# Nanobody variants against a bacterial WYL domain-containing protein

The target is a bacterial WYL domain-containing protein, and the sequence used here may be just one domain of it. Its binding site combines a loop, the neighbouring strands and helical segments.

Target sequence: MADTYEIIANAIRNKQQIIATYDGHERELCPHSLGTKNGTLQCLFYQFGGYSSKGKIEPGSSNNWRCLSLSKLSNVKTRDGNWYTAYNHSRPNSCIDNVEIEVTS

Starting nanobody (VHH): DVQLVESGGGLVQPGGSLRLSCAASESDFDFMLLAWYRQGPGEQRELVAVIRYDGRTKYADSVKGRFTISRDNAKNMVYLLMSNLRPEDTAVYYCNRYKGTPWGQGTQVTVSS

Predicted structure:
Amino acid sequence: MADTYEIIANAIRNKQQIIATYDGHERELCPHSLGTKNGTLQCLFYQFGGYSSKGKIEPGSSNNWRCLSLSKLSNVKTRDGNWYTAYNHSRPNSCIDNVEIEVTS
Amino acid sequence: DVQLVESGGGLVQPGGSLRLSCAASESDFDFMLLAWYRQGPGEQRELVAVIRYDGRTKYADSVKGRFTISRDNAKNMVYLLMSNLRPEDTAVYYCNRYKGTPWGQGTQVTVSS
């Protein structure tokens, strides 16, 4: 079976996009940091497309950071493309308390 | 809520073996990194072994080759098989998510002649 952790880890290393379903929404994501929060696997994503419970996504917004549990991701695929992040804000620091892989600048 | 309950401790002679068990009540168990820790008398709690969600393991140097961590995802169980026990292995053993909180009550292992 495809290993969700390794798919995301490779995407971080290669600055690839992630396409996945989370909370019933298809999301277009750029993974930034992968590790654990209190021992449970999580990833900090920048969402640049698709939908969330907050509605449609506006590119470049600092409101697009997503702290997602790996257990709730499905249909996880990588895709080559532009790498997206917030232009004017620092990344949130509360999603992951034990960083294992982090995107390089 | 995560609850992890340790059991299987006891008194054992040097050179003996013991298997510790840890029961979890979590639906997300398959995506957790799990670990055994121990704390001897007057010592700080130390990491003994880690098992990742994919089964890869890591051991403290002091127990490598003697202890085996394993998991059964169908039963939400983590085990620590301890072999060739030594007096310095005497401790309270704790099961937890790797670098997680809070701590359970632990299970006492005593190795004495």
């Amino acid at each position: 079976m495809a290993d969700t952790y390794e798919i995301i880890a490779n995407a971080i290393r290669n600055k690839q996009q992630i396409i996945a379903t989370y909370d019933g929404h298809e999301r277009e994501l750029c993974p930034h940091s992968l590790g654990t929060k209190n021992g449970t696997l999580q990833c900090l994503f920048y969402q640049f497309g698709g939908y969330s419970s907050k509605g449609k996504i506006e590119p470049g917004s600092s409101n697009n950071w997503r702290c997602l549990s790996l257990s709730k991701l499905s249909n996880v695929k990588t895709r080559d493309g532009n790498w997206y992040t917030a232009y004017n804000h620092s990344r949130p620091n509360s999603c992951i308390d034990n960083v294992e892989i982090e995107v390089t600048s | 809520d995560v609850q992890l309950v340790e059991s299987g401790g006891g008194l054992v002679q040097p050179g003996g073996s013991l298997r510790l068990s840890c029961a979890a009540s979590e639906s997300d168990f398959d995506f957790m990194l799990l670990a055994w820790y121990r704390q001897g008398p007057g010592e700080q709690r130390e990491l003994v072994a880690v098992i990742r969600y994919d089964g890869r393991t890591k051991y403290a140097d002091s127990v490598k080759g003697r202890f085996t961590i394993s998991r059964d995802n169908a039963k939400n169980m983590v085990y620590l098989l301890m072999s060739n026990l030594r007096p310095e292995d005497t401790a309270v053993y704790y099961c937890n998510r790797y670098k997680g909180t809070p701590w359970g009550q632990g299970t006492q292992v005593t190795v004495s002649s």

Numbering is sequential along each chain and follows no antibody scheme. All structures and mutation effects described here come from computer prediction, not from experiment.

At the start, the binder's CDR1 pairs backbone to backbone with target Gly39 and Leu41, and rests against Thr36, Leu70 and Ser71. CDR2 meets the target's Tyr5, Leu41 and Glu100, while CDR3 reaches its Asn38, Gly39 and Asn98. Mutations are always in the binder. Each variant is built on the current lead, initially the starting nanobody, and compared with it.

Variant 1. With D54R + G100T, predicted binding drops. Binder Asp54 in CDR2 has no stable contact beforehand, and Gly100 in CDR3 only grazes target Asn38. The variant reverses a charge and replaces a flexible glycine with a branched residue. It cannot be placed reliably on the target, and the sparse original contacts do not explain why.

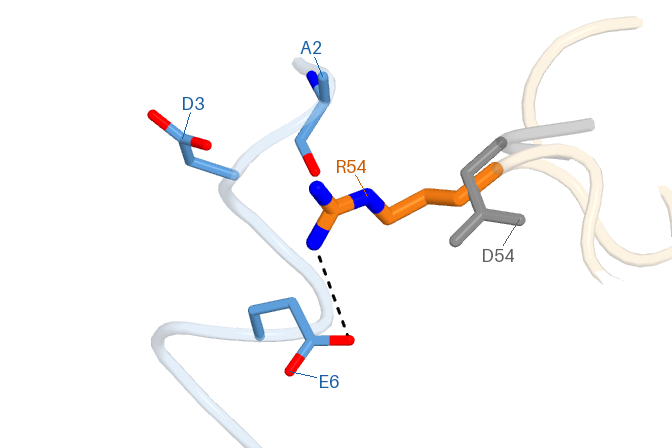
D54R near target Ala2, Asp3 and Glu6, with the old side chain in gray, the new one in orange and target residues in blue. The close-ups each come from a single predicted structure, whose polar contacts are dashed; only those that persist from model to model count as bonds in the text.

Variant 2. Y98D likely gives a poorer binder than the current lead. Binder Tyr98 in CDR3 only brushes target Gly39 and Asn98, yet with aspartate there the binding mode becomes uncertain. Such light contacts explain little, though the ring may help hold the loop in shape.

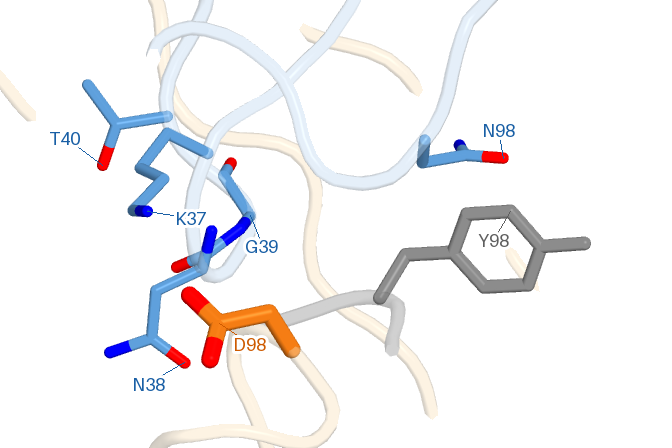
Y98D overlaid on the earlier design's pose, beside target residues Lys37 to Thr40 and Asn98.

Variant 3. K99N is a predicted setback. Binder Lys99 in CDR3 lies against target Asn98 and hydrogen bonds to it, whereas the variant has no well-defined placement. Asparagine can also form hydrogen bonds, so the loss may reflect its shorter reach or lack of charge.

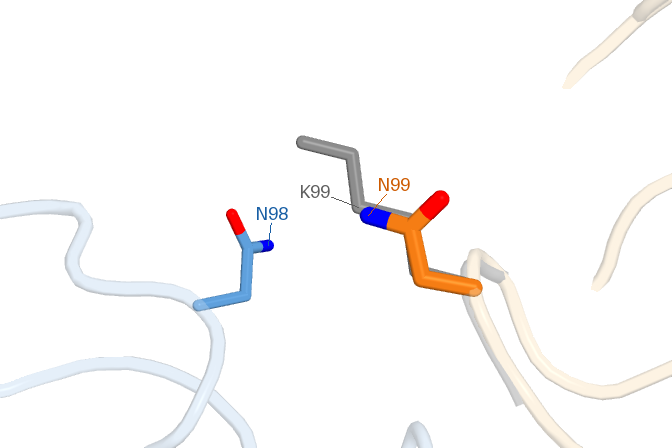
K99N overlaid on the earlier design's pose, next to target Asn98.

Variant 4. The model suggests that R52N leaves affinity for the target lower than before. Binder Arg52 in CDR2 forms a salt bridge with target Glu100, which a neutral asparagine cannot make, and no convincing complex emerges. Leaving that acidic side chain without a partner is a plausible cause.

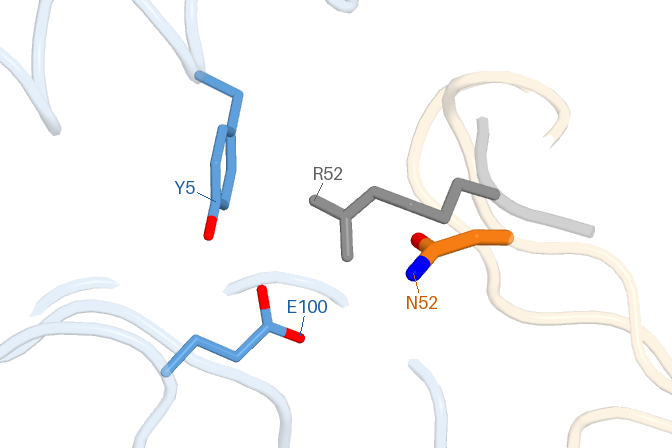
R52N with target Tyr5 and Glu100.

Variant 5. Given D28H + R97T, modelled binding falls. Binder Asp28 in CDR1 just reaches target Ser71. Binder Arg97 in CDR3 lies along target Asn38 and Gly39 and hydrogen bonds to the Asn38 backbone. The variant's position on the target is uncertain. Threonine is probably too short to stand in for arginine, but the two mutations cannot be judged separately.

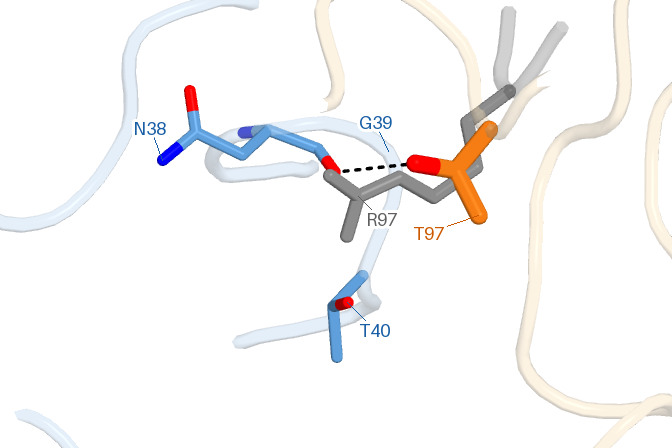
R97T beside target Asn38, Gly39 and Thr40.

Variant 6. L33F likely makes a better binder than the current lead. Like the leucine it replaces in CDR1, Phe33 sits against target Thr36 and Leu41 and keeps the backbone hydrogen bond with Gly39. The larger ring also reaches target Glu100, which suggests that it fills the space more fully. Binder Tyr98 gains a backbone hydrogen bond with target Gly39, while binder Lys99 loses its contacts with target Asn98. This variant becomes the current lead.

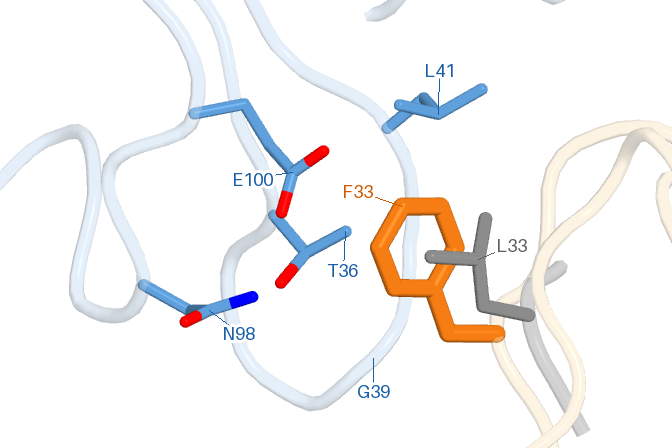
L33F among target Thr36, Gly39, Leu41, Asn98 and Glu100.

Variant 7. R97E is a large predicted setback. In the current lead, binder Arg97 rests on target Asn38, and with glutamate the binder finds no dependable placement. The shorter, acidic side chain cannot donate hydrogen bonds as arginine does, and so may suit the backbone oxygens of this target loop poorly.

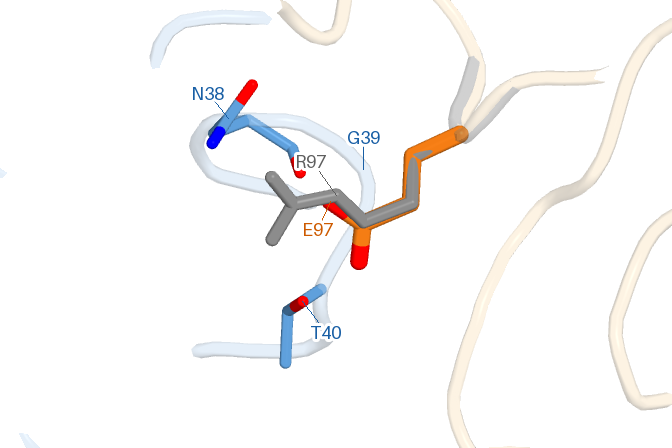
R97E overlaid on the earlier design's pose, by target Asn38, Gly39 and Thr40.

Variant 8. The model puts affinity higher than before with F31H + G100N. In CDR1, His31 keeps phenylalanine's backbone hydrogen bond with target Leu41 and its packing against Leu41, Leu70 and Ser71, but loses touch with Met1. In CDR3, Asn100 settles against target Asn38, which glycine hardly reached.

New hydrogen bonds join binder Tyr53 to target Asp3, binder Arg97 to target Thr40, and binder Lys99 to the backbone of target Asp97. Binder Thr101 loses its backbone hydrogen bond to target Asn38. The richer polar network may explain the gain, though neither mutation can be credited alone. Both are carried forward.

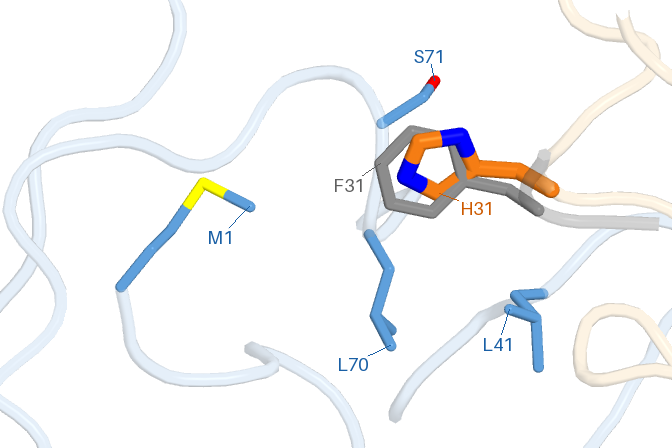
F31H with target Met1, Leu41, Leu70 and Ser71.

Variant 9. With H31Y, predicted binding rises. Binder Tyr31 retains the backbone hydrogen bond with target Leu41 and the packing against Leu41, Leu70 and Ser71, and restores the contact with Met1. A larger ring seems to cover this mostly hydrophobic patch better than histidine, even though binder Tyr53 loses its hydrogen bond to target Asp3. Tyr31 joins the current lead.

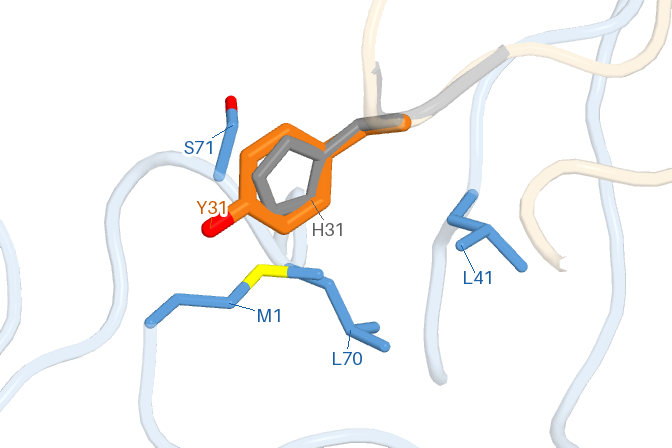
H31Y against target Met1, Leu41, Leu70 and Ser71.

Variant 10. N100I likely gives a much poorer binder than the current lead. Binder Asn100 lies against target Asn38, and isoleucine leaves the complex poorly defined. A branched, nonpolar side chain may fit badly beside this polar loop, or may restrict the CDR3 backbone in a way that glycine and asparagine do not.

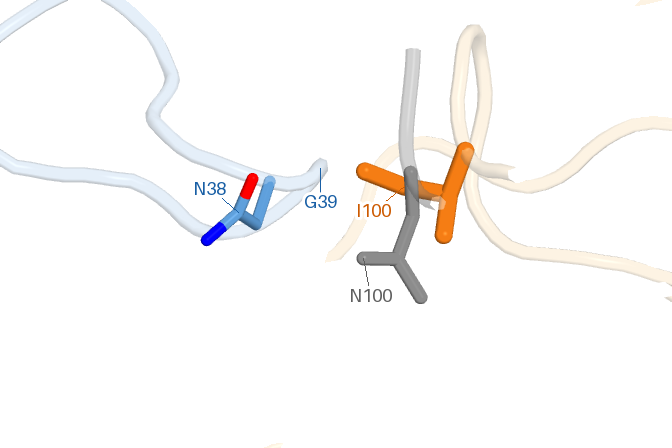
N100I near target Asn38 and Gly39.

Variant 11. D28I amounts to a major setback in the prediction. Binder Asp28 hydrogen bonds to target Ser71 in the current lead, while Ile28 makes no lasting contact with the target. Isoleucine has no polar group to offer the serine hydroxyl, which probably accounts for part of the loss.

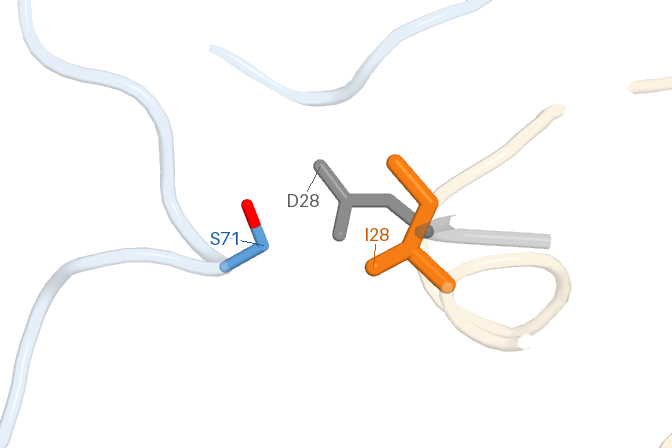
D28I next to target Ser71.

Variant 12. The model suggests that Y31R + Y53F leaves affinity far lower than before. Binder Tyr31 covers target Met1, Leu41, Leu70 and Ser71, and binder Tyr53 in CDR2 leans on target Tyr5 and Leu41. The variant has no reliable binding mode. It puts a charge on a hydrophobic patch and removes a hydroxyl nearby, and either change could contribute.

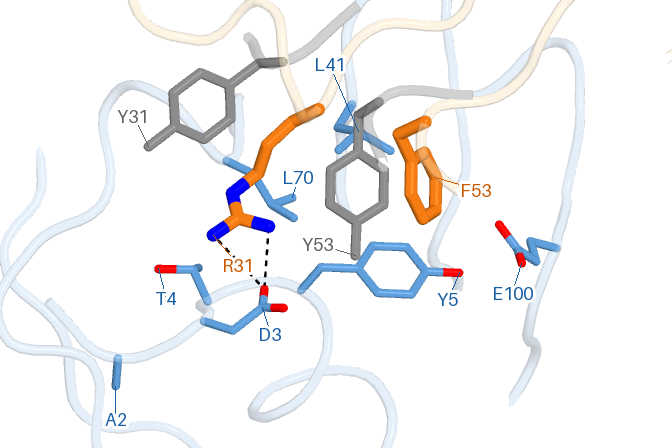
Y31R + Y53F with target residues including Asp3, Tyr5, Leu41 and Leu70.

Variant 13. Given Y53F + K99Y, computed binding drops sharply. Beforehand, binder Tyr53 contacts target Tyr5 and Leu41, and binder Lys99 hydrogen bonds to the backbone of target Asp97. Afterwards, the placement is uncertain. A rigid, neutral ring may be a poor substitute for lysine near an acidic residue, but the effect of Y53F is mixed in.

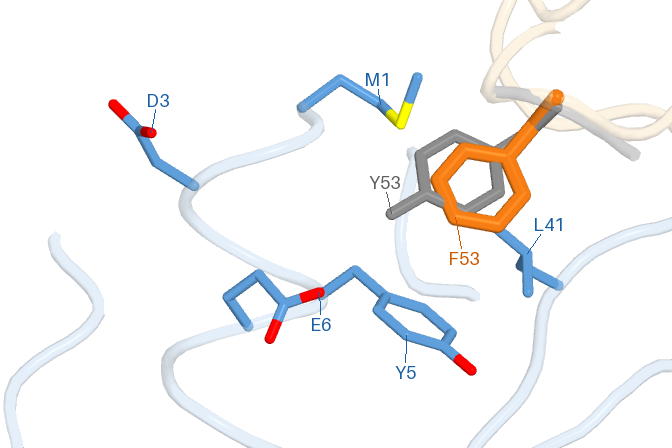
Y53F among target Met1, Asp3, Tyr5, Glu6 and Leu41.

Variant 14. D28N + Y98M is likely a far weaker binder than the current lead. Binder Asp28 hydrogen bonds to target Ser71, while binder Tyr98 pairs with the backbone of target Gly39 and rests on target Asn98. No clear complex is predicted. Both hydrogen bonds remain chemically possible, so the lost charge or the lost ring may be what matters.

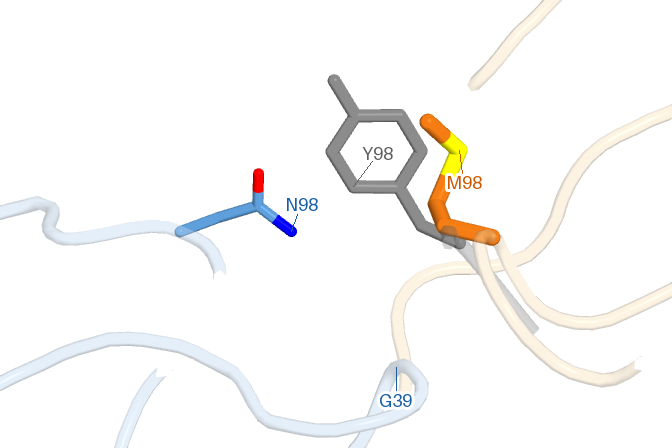
Y98M beside target Gly39 and Asn98.

Variant 15. For R52I + Y53F, the prediction is a severe setback. Binder Arg52 hydrogen bonds to target Tyr5 and forms a salt bridge with target Glu100, whereas Ile52 has no persistent contact. Binder Phe53 stays on target Tyr5 and Leu41 and adds Met1 and Ala2, but binder Lys99 loses its bond to the target's Asp97 backbone. The extra packing apparently cannot offset the lost polar contacts, with no new partner for Glu100. The share of each mutation is unknown.

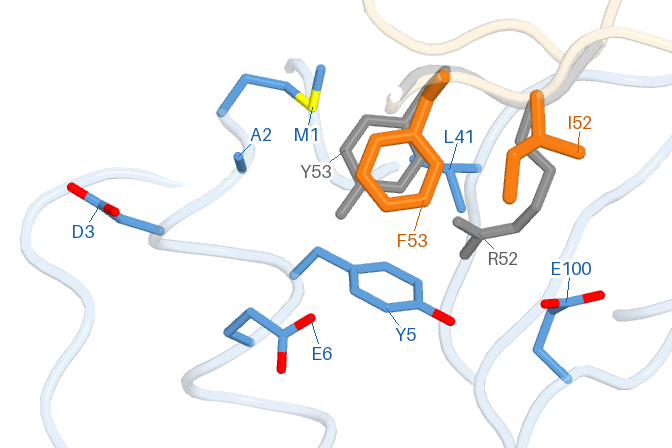
R52I + Y53F with target residues including Met1, Ala2, Tyr5, Leu41 and Glu100.

Variant 16. Modelled affinity ends up much lower than before with Y31D + Y53T. The two binder tyrosines both contact target Leu41, and between them cover Met1, Tyr5, Leu70 and Ser71. The variant cannot be positioned with confidence. Two small polar residues, one of them charged, probably leave this hydrophobic surface poorly covered.

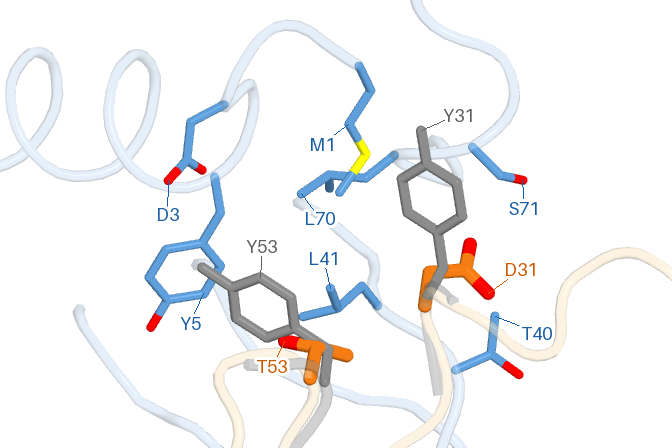
Y31D + Y53T overlaid on the earlier design's pose, near target Met1, Tyr5, Leu41, Leu70 and Ser71.

Variant 17. With M32T + R52T, predicted binding rises. Binder Thr32 in CDR1 only skims target Gly39 and Thr40, as methionine does. Binder Thr52 gives up arginine's bonds to target Tyr5 and Glu100 and makes no stable contact of its own. However, binder Arg56 in CDR2 now forms the salt bridge with Glu100, and binder Asp54 comes close to the like-charged target Glu6.

This handover, not seen with asparagine or isoleucine at position 52, suggests that Glu100 favors a positive partner but can take it from more than one position. Neither mutation is tested alone, and both enter the current lead.

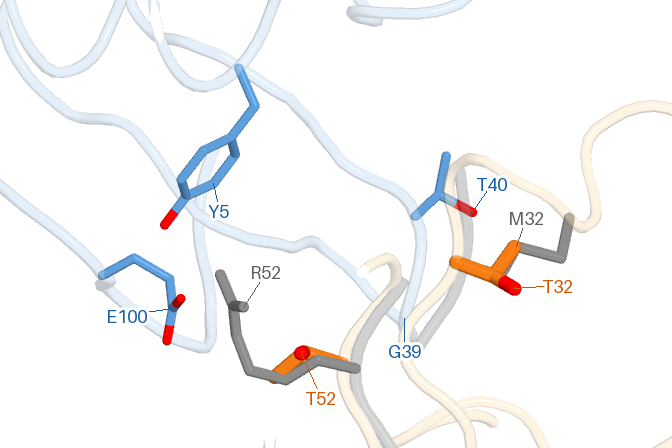
M32T + R52T with target Tyr5, Gly39, Thr40 and Glu100.

Variant 18. Y31L + Y53R likely binds far less well than the current lead. Binder Tyr31 lies on target Leu41, Leu70 and Ser71. Binder Tyr53 lies on target Asp3, Tyr5 and Leu41, and again hydrogen bonds to Asp3. The variant has no trustworthy placement. Although leucine is hydrophobic and arginine could pair with Asp3, together they seem unable to replace the flat rings.

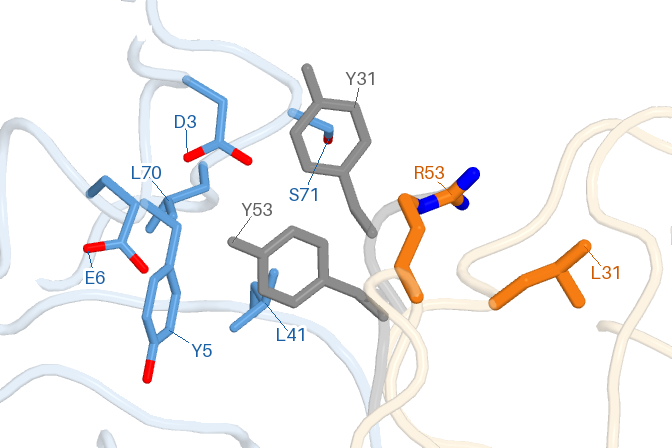
Y31L + Y53R overlaid on the earlier design's pose, near target Asp3, Tyr5, Glu6, Leu41, Leu70 and Ser71.

The best design overall is variant 17, which differs from the start by F31Y + M32T + L33F + R52T + G100N. It is predicted to bind far better than the starting nanobody, and its interface is modelled with confidence.

Final sequence: DVQLVESGGGLVQPGGSLRLSCAASESDFDYTFLAWYRQGPGEQRELVAVITYDGRTKYADSVKGRFTISRDNAKNMVYLLMSNLRPEDTAVYYCNRYKNTPWGQGTQVTVSS

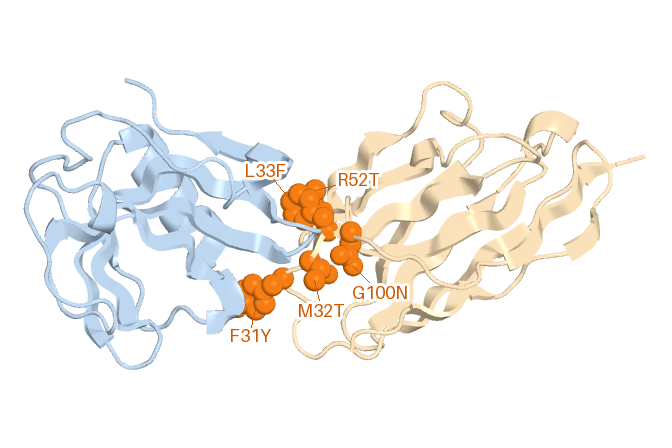
The final complex, with the target in pale blue, the binder in pale orange and side chains that differ from the start as orange spheres.

For this target, the predictions favor aromatic side chains around its Leu41. Binder Tyr31 extends toward target Leu70 and Ser71, Phe33 toward target Thr36 and Glu100, and Tyr53 toward target Asp3 and Tyr5. The backbones of binder residues 31, 33 and 98 hydrogen bond with target Leu41 and Gly39. Around this core, the predictions favor a positive partner for target Glu100, here binder Arg56 with threonine at position 52. In the binder's CDR3, they favor Arg97 for the target's Asn38 backbone and Thr40, Tyr98 against target Asn98, Lys99 for target Asp97, and Asn100 beside target Asn38.

The predictions disfavor aspartate or glutamate in place of binder Tyr98 or Arg97, asparagine at 99, isoleucine at 28 or 100, and removing Arg52 without another partner for target Glu100. Every variant that changes binder Tyr53 or removes the ring at 31 is also predicted to be weaker, though each of these carries a second mutation.